# Substitutions in a minibinder against bacterial ribosomal protein bL9

The surface that the binder covered on bL9, a protein of the bacterial large ribosomal subunit, combined a helix bearing exposed phenylalanines with loops rich in lysine, serine and asparagine. The binder was a helical miniprotein of 92 residues.

Target sequence: MKVILKENIEKLGFKDEIVDVKNGFARNFLIPKNKAVIATENAIKVLNENLRQQESKLKEEIENANKTLEELSKLNIVIKSKLQEDGKKLFGSISSKQLVDEIGKHGIEIDRKFVKLNSVKEIGSYTAEIRLHRKVNCSLEFKVVSDKN

Starting binder: SSEVADALERLLRDNPDAARKIRDSLEDFRDGIRKKFGKNPTFEQARDYIRNDPGDEDYVKELFKDYGVKLTDEEVAEEIAEEYAKYILAEQ

Predicted complex (target, then binder):
């Protein structure tokens, strides 16, 4: 079913975004907790009018997000981690928090809630999906290497 | 691990309202996994599908909290996905 988000929700979307979600998730969690409303024609019309009234602010937000995207595209992100005995597998997995912290060392602040990456349990090269704004997305490549001493 | 498994088992057994919500979620995941992978998904395919579904970790944590279940580990997303995958595959 389609819903309009009333708040930013981790890995799902931004406030005021229309998203397609599983029926049980909407019916049993999002709607009862006031985190979303059903995207009826009337609700979408009201949303679109509100967004038109904020057009200048939204354009500025998109411009700032695009600047952040350009900065991210120039980074060479490397995460060092300890290996298990086989010399290939990690102790645990690389989290979105670890990736965001590493990006932060380069002076770029990313909302961890909008970073999606698959389970990373070995050394190698990977891609994370980062949403910077409703209309601005980024695929960030990074490497996981051995933490040699 | 066993903490998430024990919590799900207790809620499914002891709380009809929580059990309904959990079964709704399992049905939705089963339908989505079958659409993507067909009738014979691997455990890893089912787990990774659930792990990558937006909002599931927050939903399960809120569900546990709403029904009085405390978890000691804050980052239980992998465990939730593993346990849900087990329930889905056991019913096939």
């Amino acid at each position: 079913m389609k819903v309009i988000l009333k708040e930013n929700i981790e890995k799902l979307g931004f406030k005021d975004e229309i998203v397609d979600v599983k029926n049980g998730f909407a019916r049993n969690f999002l709607i009862p907790k006031n985190k979303a409303v059903i995207a009826t024609e009337n609700a979408i019309k009201v949303l679109n009018e509100n967004l038109r009234q904020q057009e200048s602010k939204l354009k500025e937000e998109i411009e700032n997000a695009n600047k952040t995207l350009e900065e991210l595209s120039k980074l060479n992100i490397v995460i060092k981690s300890k290996l298990q005995e086989d010399g290939k597998k990690l102790f645990g997995s690389i989290s979105s928090k670890q990736l965001v912290d590493e990006i932060g060392k380069h002076g770029i602040e990313i909302d961890r809630k909008f970073v999606k990456l698959n389970s990373v349990k070995e050394i190698g090269s990977y891609t994370a999906e980062i949403r910077l704004h409703r209309k601005v997305n980024c695929s960030l490549e990074f490497k996981v290497v051995s933490d040699k001493n | 691990s066993s903490e998430v498994a024990d919590a799900l088992e207790r809620l499914l057994r002891d709380n009809p309202d929580a059990a309904r919500k959990i079964r709704d979620s399992l049905e939705d995941f089963r339908d989505g996994i079958r659409k993507k992978f067909g009738k014979n998904p691997t455990f890893e395919q089912a787990r990774d599908y659930i792990r990558n579904d937006p909002g599931d970790e927050d939903y399960v944590k809120e569900l546990f909290k709403d029904y009085g279940v405390k978890l000691t580990d804050e980052e239980v997303a992998e465990e939730i996905a593993e346990e849900y995958a087990k329930y889905i595959l056991a019913e096939q």

All structures and outcomes here were computed with a structural model, so they are plausible predictions that no experiment has checked. Each design was built on and compared with the template, meaning the best design up to that point.

## N52->I + D53->E

N52->I + D53->E was predicted to be harmful. In the starting binder, N52 on helix 3 hydrogen-bonded to target N118, and the adjacent loop residue D53 formed a salt bridge with target K22. The model could not place the new design reliably, so its contacts offered no explanation.

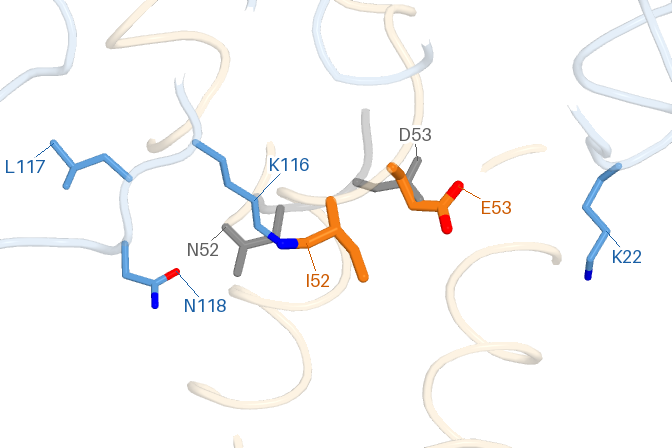
N52->I + D53->E near target K22 and N118, with old side chains gray, new ones orange and target residues blue. These views use one predicted model apiece and draw its polar contacts as dashes; the description keeps to bonds found in a majority of the models.

## D58->A + E75->D

D58->A + E75->D made binding far more likely, by the model. On binder helix 4, D58 had sat near the like-charged target E10, whereas alanine rested against target K11 and F25. In the following loop, E75 had lacked a steady partner, but the shorter D75 formed a salt bridge with target K11 and hydrogen bonds to the side chain and backbone of target S96.

The binder shifted, bringing its R51 into a hydrogen bond with target N118. Charge relief and the new loop bonds may both have contributed. This design became the template.

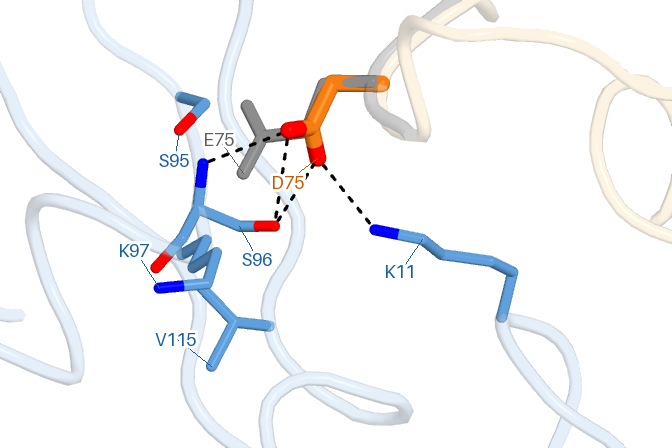
E75->D near target K11 and S96, with the old binder laid onto the new pose.

## P54->Y + D66->Y

P54->Y + D66->Y was predicted to be very harmful. The backbone of binder loop residue P54 had hydrogen-bonded to target K116, which tyrosine merely leaned against. On helix 4, Y66 exchanged a salt bridge with target K33 for a glancing contact with target F29. Aromatic bulk apparently made a poor replacement for these polar links.

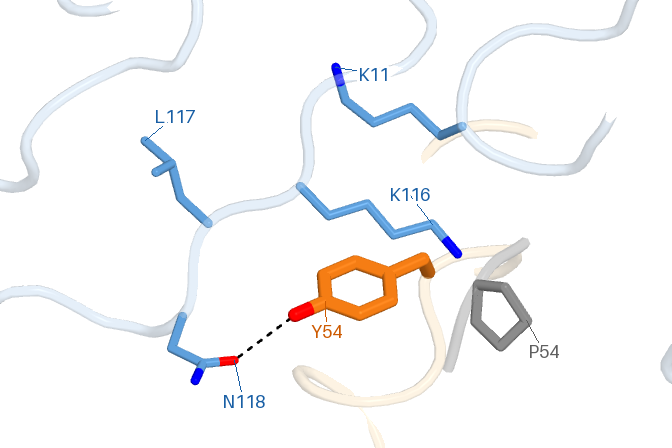
P54->Y near target K116, with the old binder laid onto the new pose.

## D53->K + D75->L

With D53->K + D75->L, the design was much less likely to bind, by the model. Binder position 53 only grazed target K22 with either side chain. Leucine at 75, unable to hydrogen-bond through its side chain or pair with a charge, lost target K11 and S96. That loss seemed the likelier cause, though it was not tested alone.

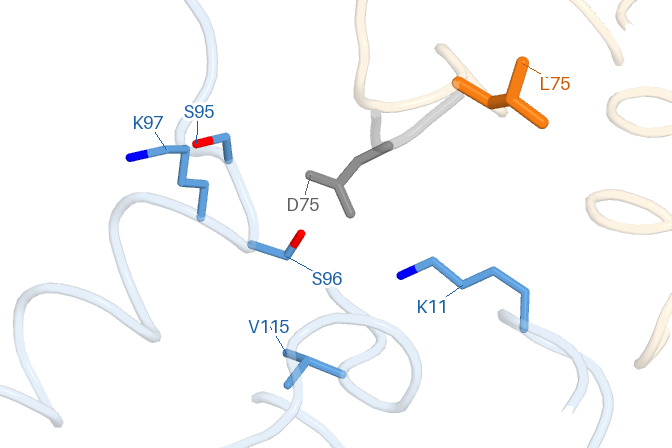
D75->L near target K11, S95 and S96.

## E27->D + A58->I

The model judged E27->D + A58->I very harmful. Binder position 27, on helix 2, had no lasting contact before or after. I58 kept target F25 but lost target K11, and the binder moved, breaking its hydrogen bonds to target K116 and N118. A branched side chain may have been too large for the space alanine occupied.

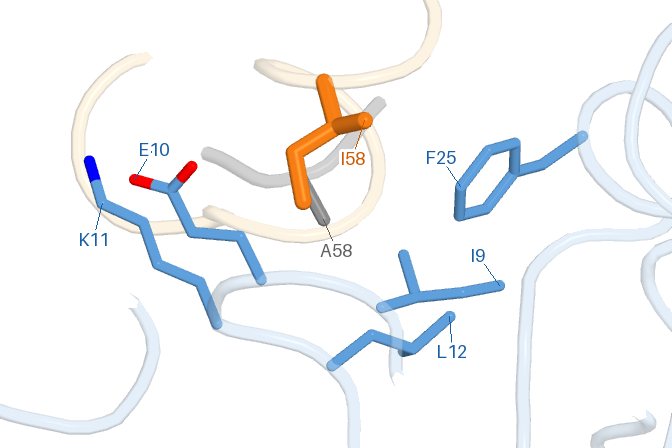
A58->I near target E10, K11 and F25.

## D66->E + E74->Q

D66->E + E74->Q was predicted to be harmless, but brought no gain and was not kept. Binder E66 lost the salt bridge to target K33. In the binder loop, neutral Q74 removed both a repulsion from target E10 and a salt bridge with target R112, changes that may have offset each other.

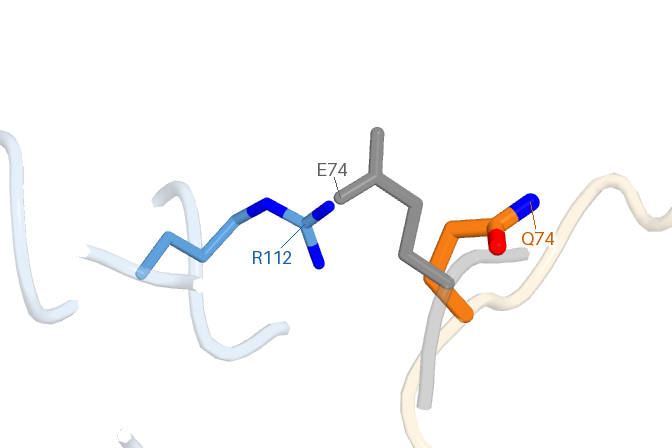
E74->Q beside target R112.

## R20->H + Y59->M

R20->H + Y59->M left the design far less likely to bind, by the model. On helix 2, histidine gave up only a faint contact with target N28. On helix 4, Y59 had lain across target G24, F25 and F29 and hydrogen-bonded to N28. Methionine retained just the phenylalanines and the pose changed, suggesting that a flexible chain could not replace the ring and its hydroxyl.

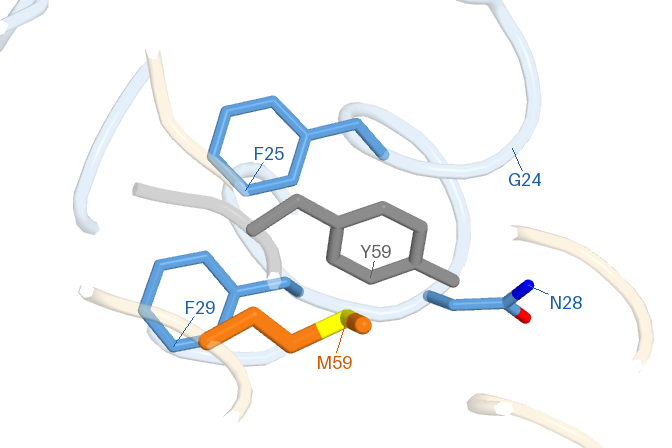
Y59->M near target G24, F25, N28 and F29.

## Y59->I + E79->R

Y59->I + E79->R was predicted to be strongly harmful. Binder I59 only brushed target F29 in a shifted pose, probably lacking tyrosine's reach. On helix 5, R79 lost a marginal contact with target S119 and introduced positive charge toward an already basic surface.

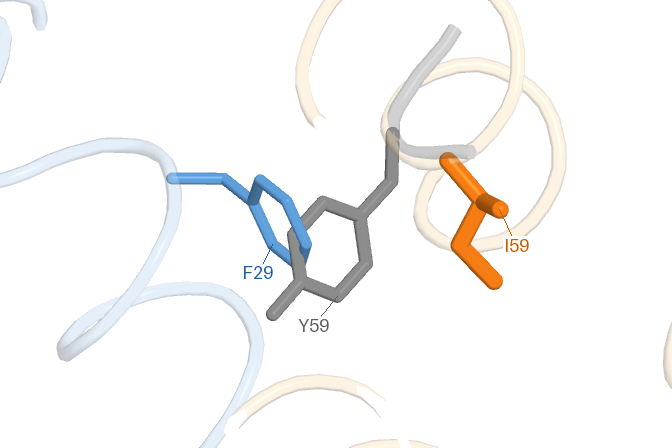
Y59->I near target F29, with the old binder laid onto the new pose.

## D66->E + E78->D

D66->E + E78->D was predicted to be helpful, and both substitutions entered the template. On binder helix 5, D78 kept the hydrogen bond to the backbone of target S119 and also nestled against target N118 and S119. E66 again gave up the bridge to target K33. Since E66 had also appeared in a neutral pair, the closer fit of D78 was the more plausible, though unproven, cause.

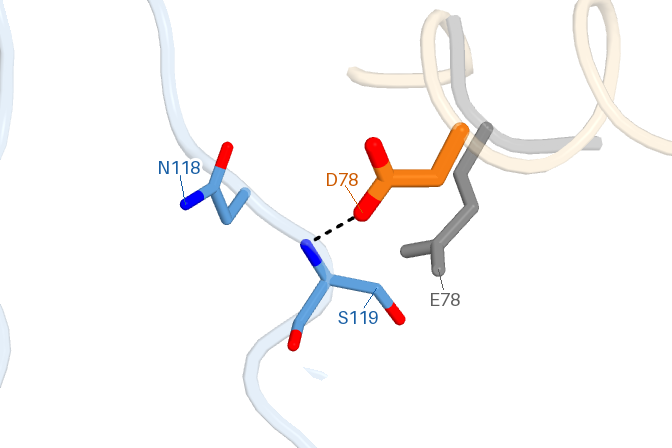
E78->D beside target N118 and S119.

## E57->L + A58->L

E57->L + A58->L made binding much less likely, by the model. Both helix 4 positions lost target K11, and L58 also left target F25, only skimming I9 and E10 as the binder moved. As with isoleucine, the result suggested little room at position 58, although L57 could have shared the blame.

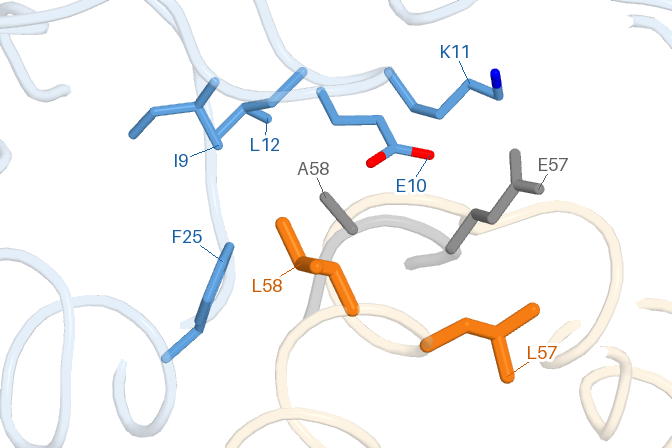
E57->L + A58->L near target I9, E10, K11 and F25.

## D28->F + D75->E

The prediction for D28->F + D75->E was that it was very harmful. On helix 2, F28 stayed against target K22 but could not hydrogen-bond to the backbone of target G24. Binder Y49 also lost target K22, and binder D24 lost its bond to target N28. E75 preserved the bonds to target K11 and S96, so the contacts pointed more toward position 28.

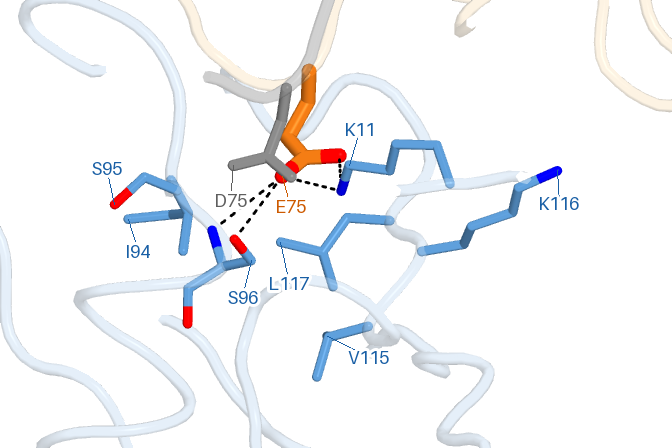
D75->E near target K11, S96 and L117.

## D28->Q + P54->R

D28->Q + P54->R lowered the modelled likelihood of binding. Like phenylalanine, Q28 lost the bond to target G24, and binder D24 and Y49 lost the same contacts as before. R54 gained a salt bridge with target E17 and hydrogen bonds involving target L12 and K116, but approached the positive target R131. These gains apparently did not cover the costs.

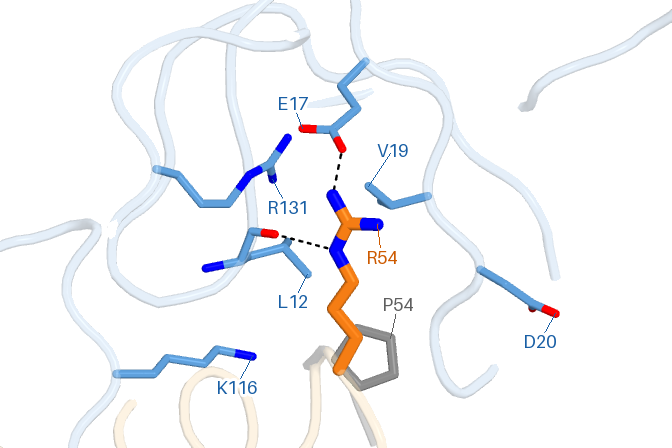
P54->R near target L12, E17, K116 and R131.

## Y59->F + L63->Y

Y59->F + L63->Y was predicted to be harmful. Without its hydroxyl, binder residue 59 kept target F25 but lost G24, N28 and F29. Y63, a turn along helix 4, reached target F29 where leucine had made no steady contact. Sharing the patch between these rings seemed less effective than covering it with Y59.

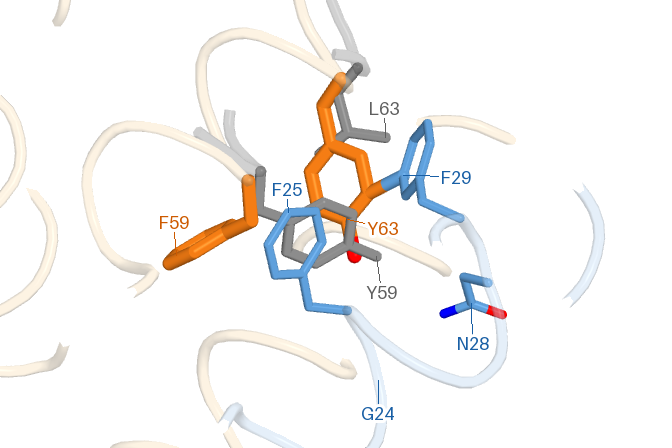
Y59->F + L63->Y near target G24, F25, N28 and F29.

## D56->M + E62->V

With D56->M + E62->V, the design was more likely to bind, by the model, and became the template. On helix 4, position 56 had no steady partner either way, and V62 lay against target F29 as glutamate had. The contacts did not explain the gain, although a nonpolar valine might suit the phenylalanine ring better.

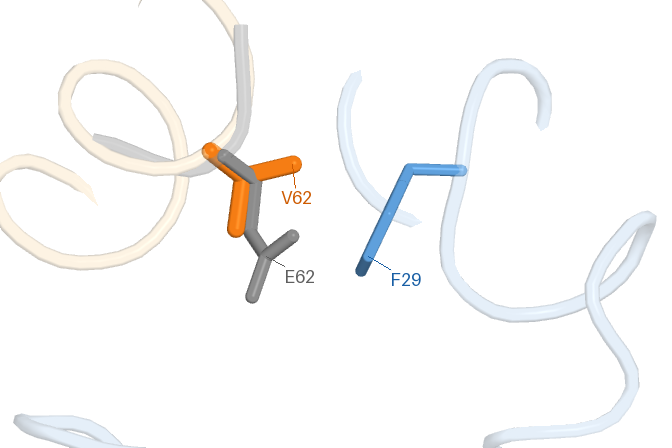
E62->V beside target F29.

## D53->Q + D78->L

The model found D53->Q + D78->L very harmful. Binder Q53 kept only a light touch on target K22. L78 still met target N118 but lost S119, as the neighboring binder E79 lost its own hydrogen bond there. This target loop appeared to need a polar partner.

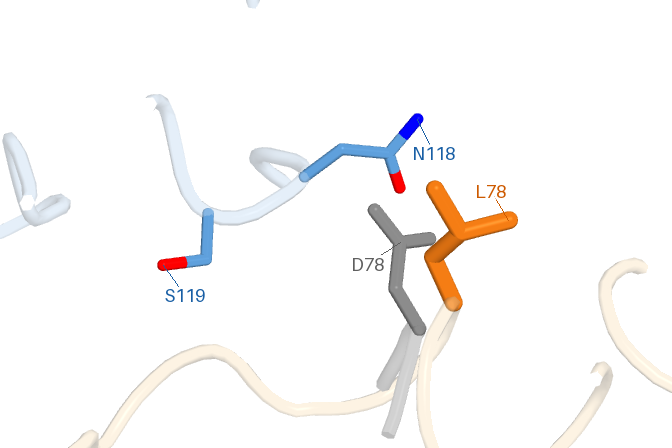
D78->L beside target N118 and S119.

## K21->E + Y49->L

K21->E + Y49->L was predicted to be harmful. On helix 2, K21 had rested on target N28, which glutamate scarcely reached. On helix 3, leucine lost both the hydrogen bond and the close contact that Y49 had made with target K22. Binder D53 also left K22, suggesting that the residues around this lysine supported one another.

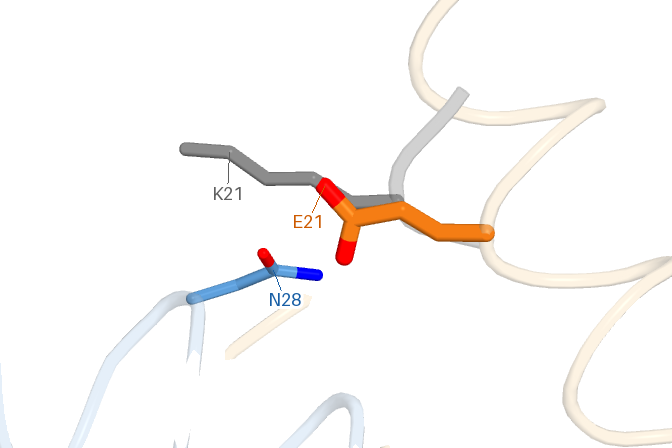
K21->E beside target N28.

## D53->W + D78->S

D53->W + D78->S made binding less likely, by the model. Binder W53 spread beyond target K22 onto V21 and F25, while S78 lost hold of target N118 and S119. The binder shifted, and its R51 lost the bond to N118. The added nonpolar contact seemingly failed to compensate.

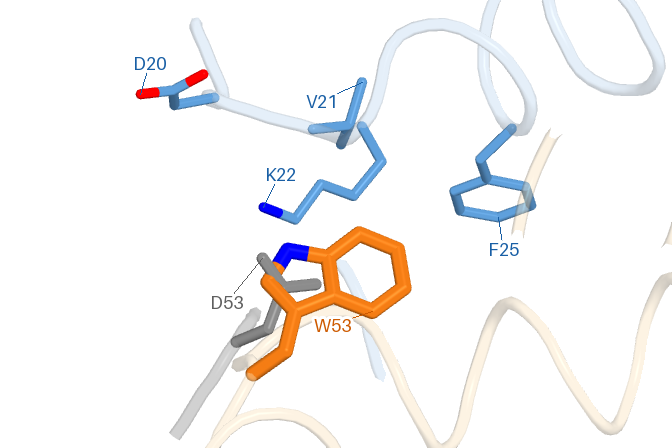
D53->W near target V21, K22 and F25.

## R51->I + Y59->L

R51->I + Y59->L was predicted to be severely harmful. On helix 3, isoleucine could not reproduce arginine's hydrogen bonds to target N118 and the L117 backbone. Binder L59 kept target F29 but lost G24 and F25, and the pose moved. Weakening separate parts of the interface together probably explained the large drop.

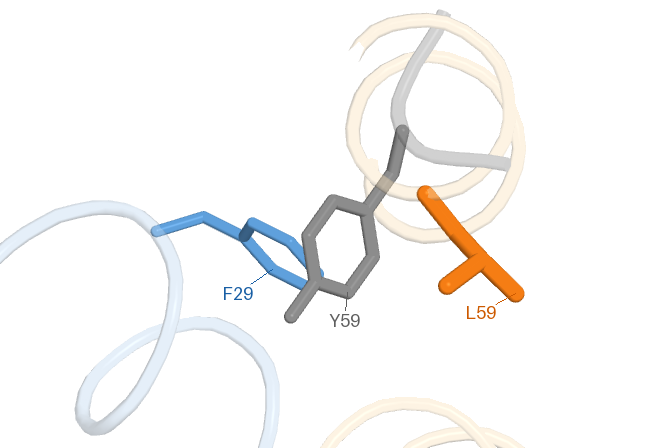
Y59->L near target F29, with the old binder laid onto the new pose.

## The highest-ranked design

The best design carried D56->M + D58->A + E62->V + D66->E + E75->D + E78->D. By the model, it was far more likely to bind than the start, and its interface was predicted with confidence.

Final binder: SSEVADALERLLRDNPDAARKIRDSLEDFRDGIRKKFGKNPTFEQARDYIRNDPGMEAYVKVLFKEYGVKLTDEDVADEIAEEYAKYILAEQ

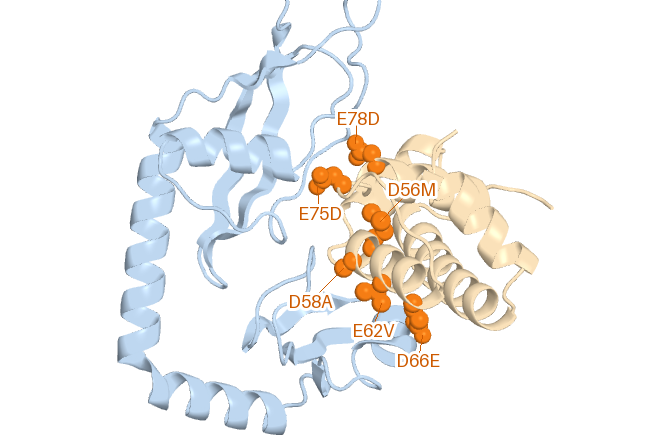
The final complex, with the target pale blue, the binder pale orange and side chains that differ from the start as orange spheres.

## What bL9 wanted from a binder

Because substitutions came in pairs, preferences at single positions remained inferences. Over target F25 and F29, the predictions favored a small alanine at binder position 58 and tyrosine at 59, and accommodated valine at 62. Around target K22 and G24, they favored keeping binder D28, Y49 and D53.

At the target's polar sites, they favored short acidic side chains: binder D75 against target K11 and S96, and binder D78 against target N118 and S119, with binder R51 supplying further hydrogen bonds to N118 and L117.

The predictions disfavored an acid or a bulky side chain at binder position 58, every tested replacement of Y59, and hydrophobic residues in place of the polar anchors at 28, 51, 75 and 78.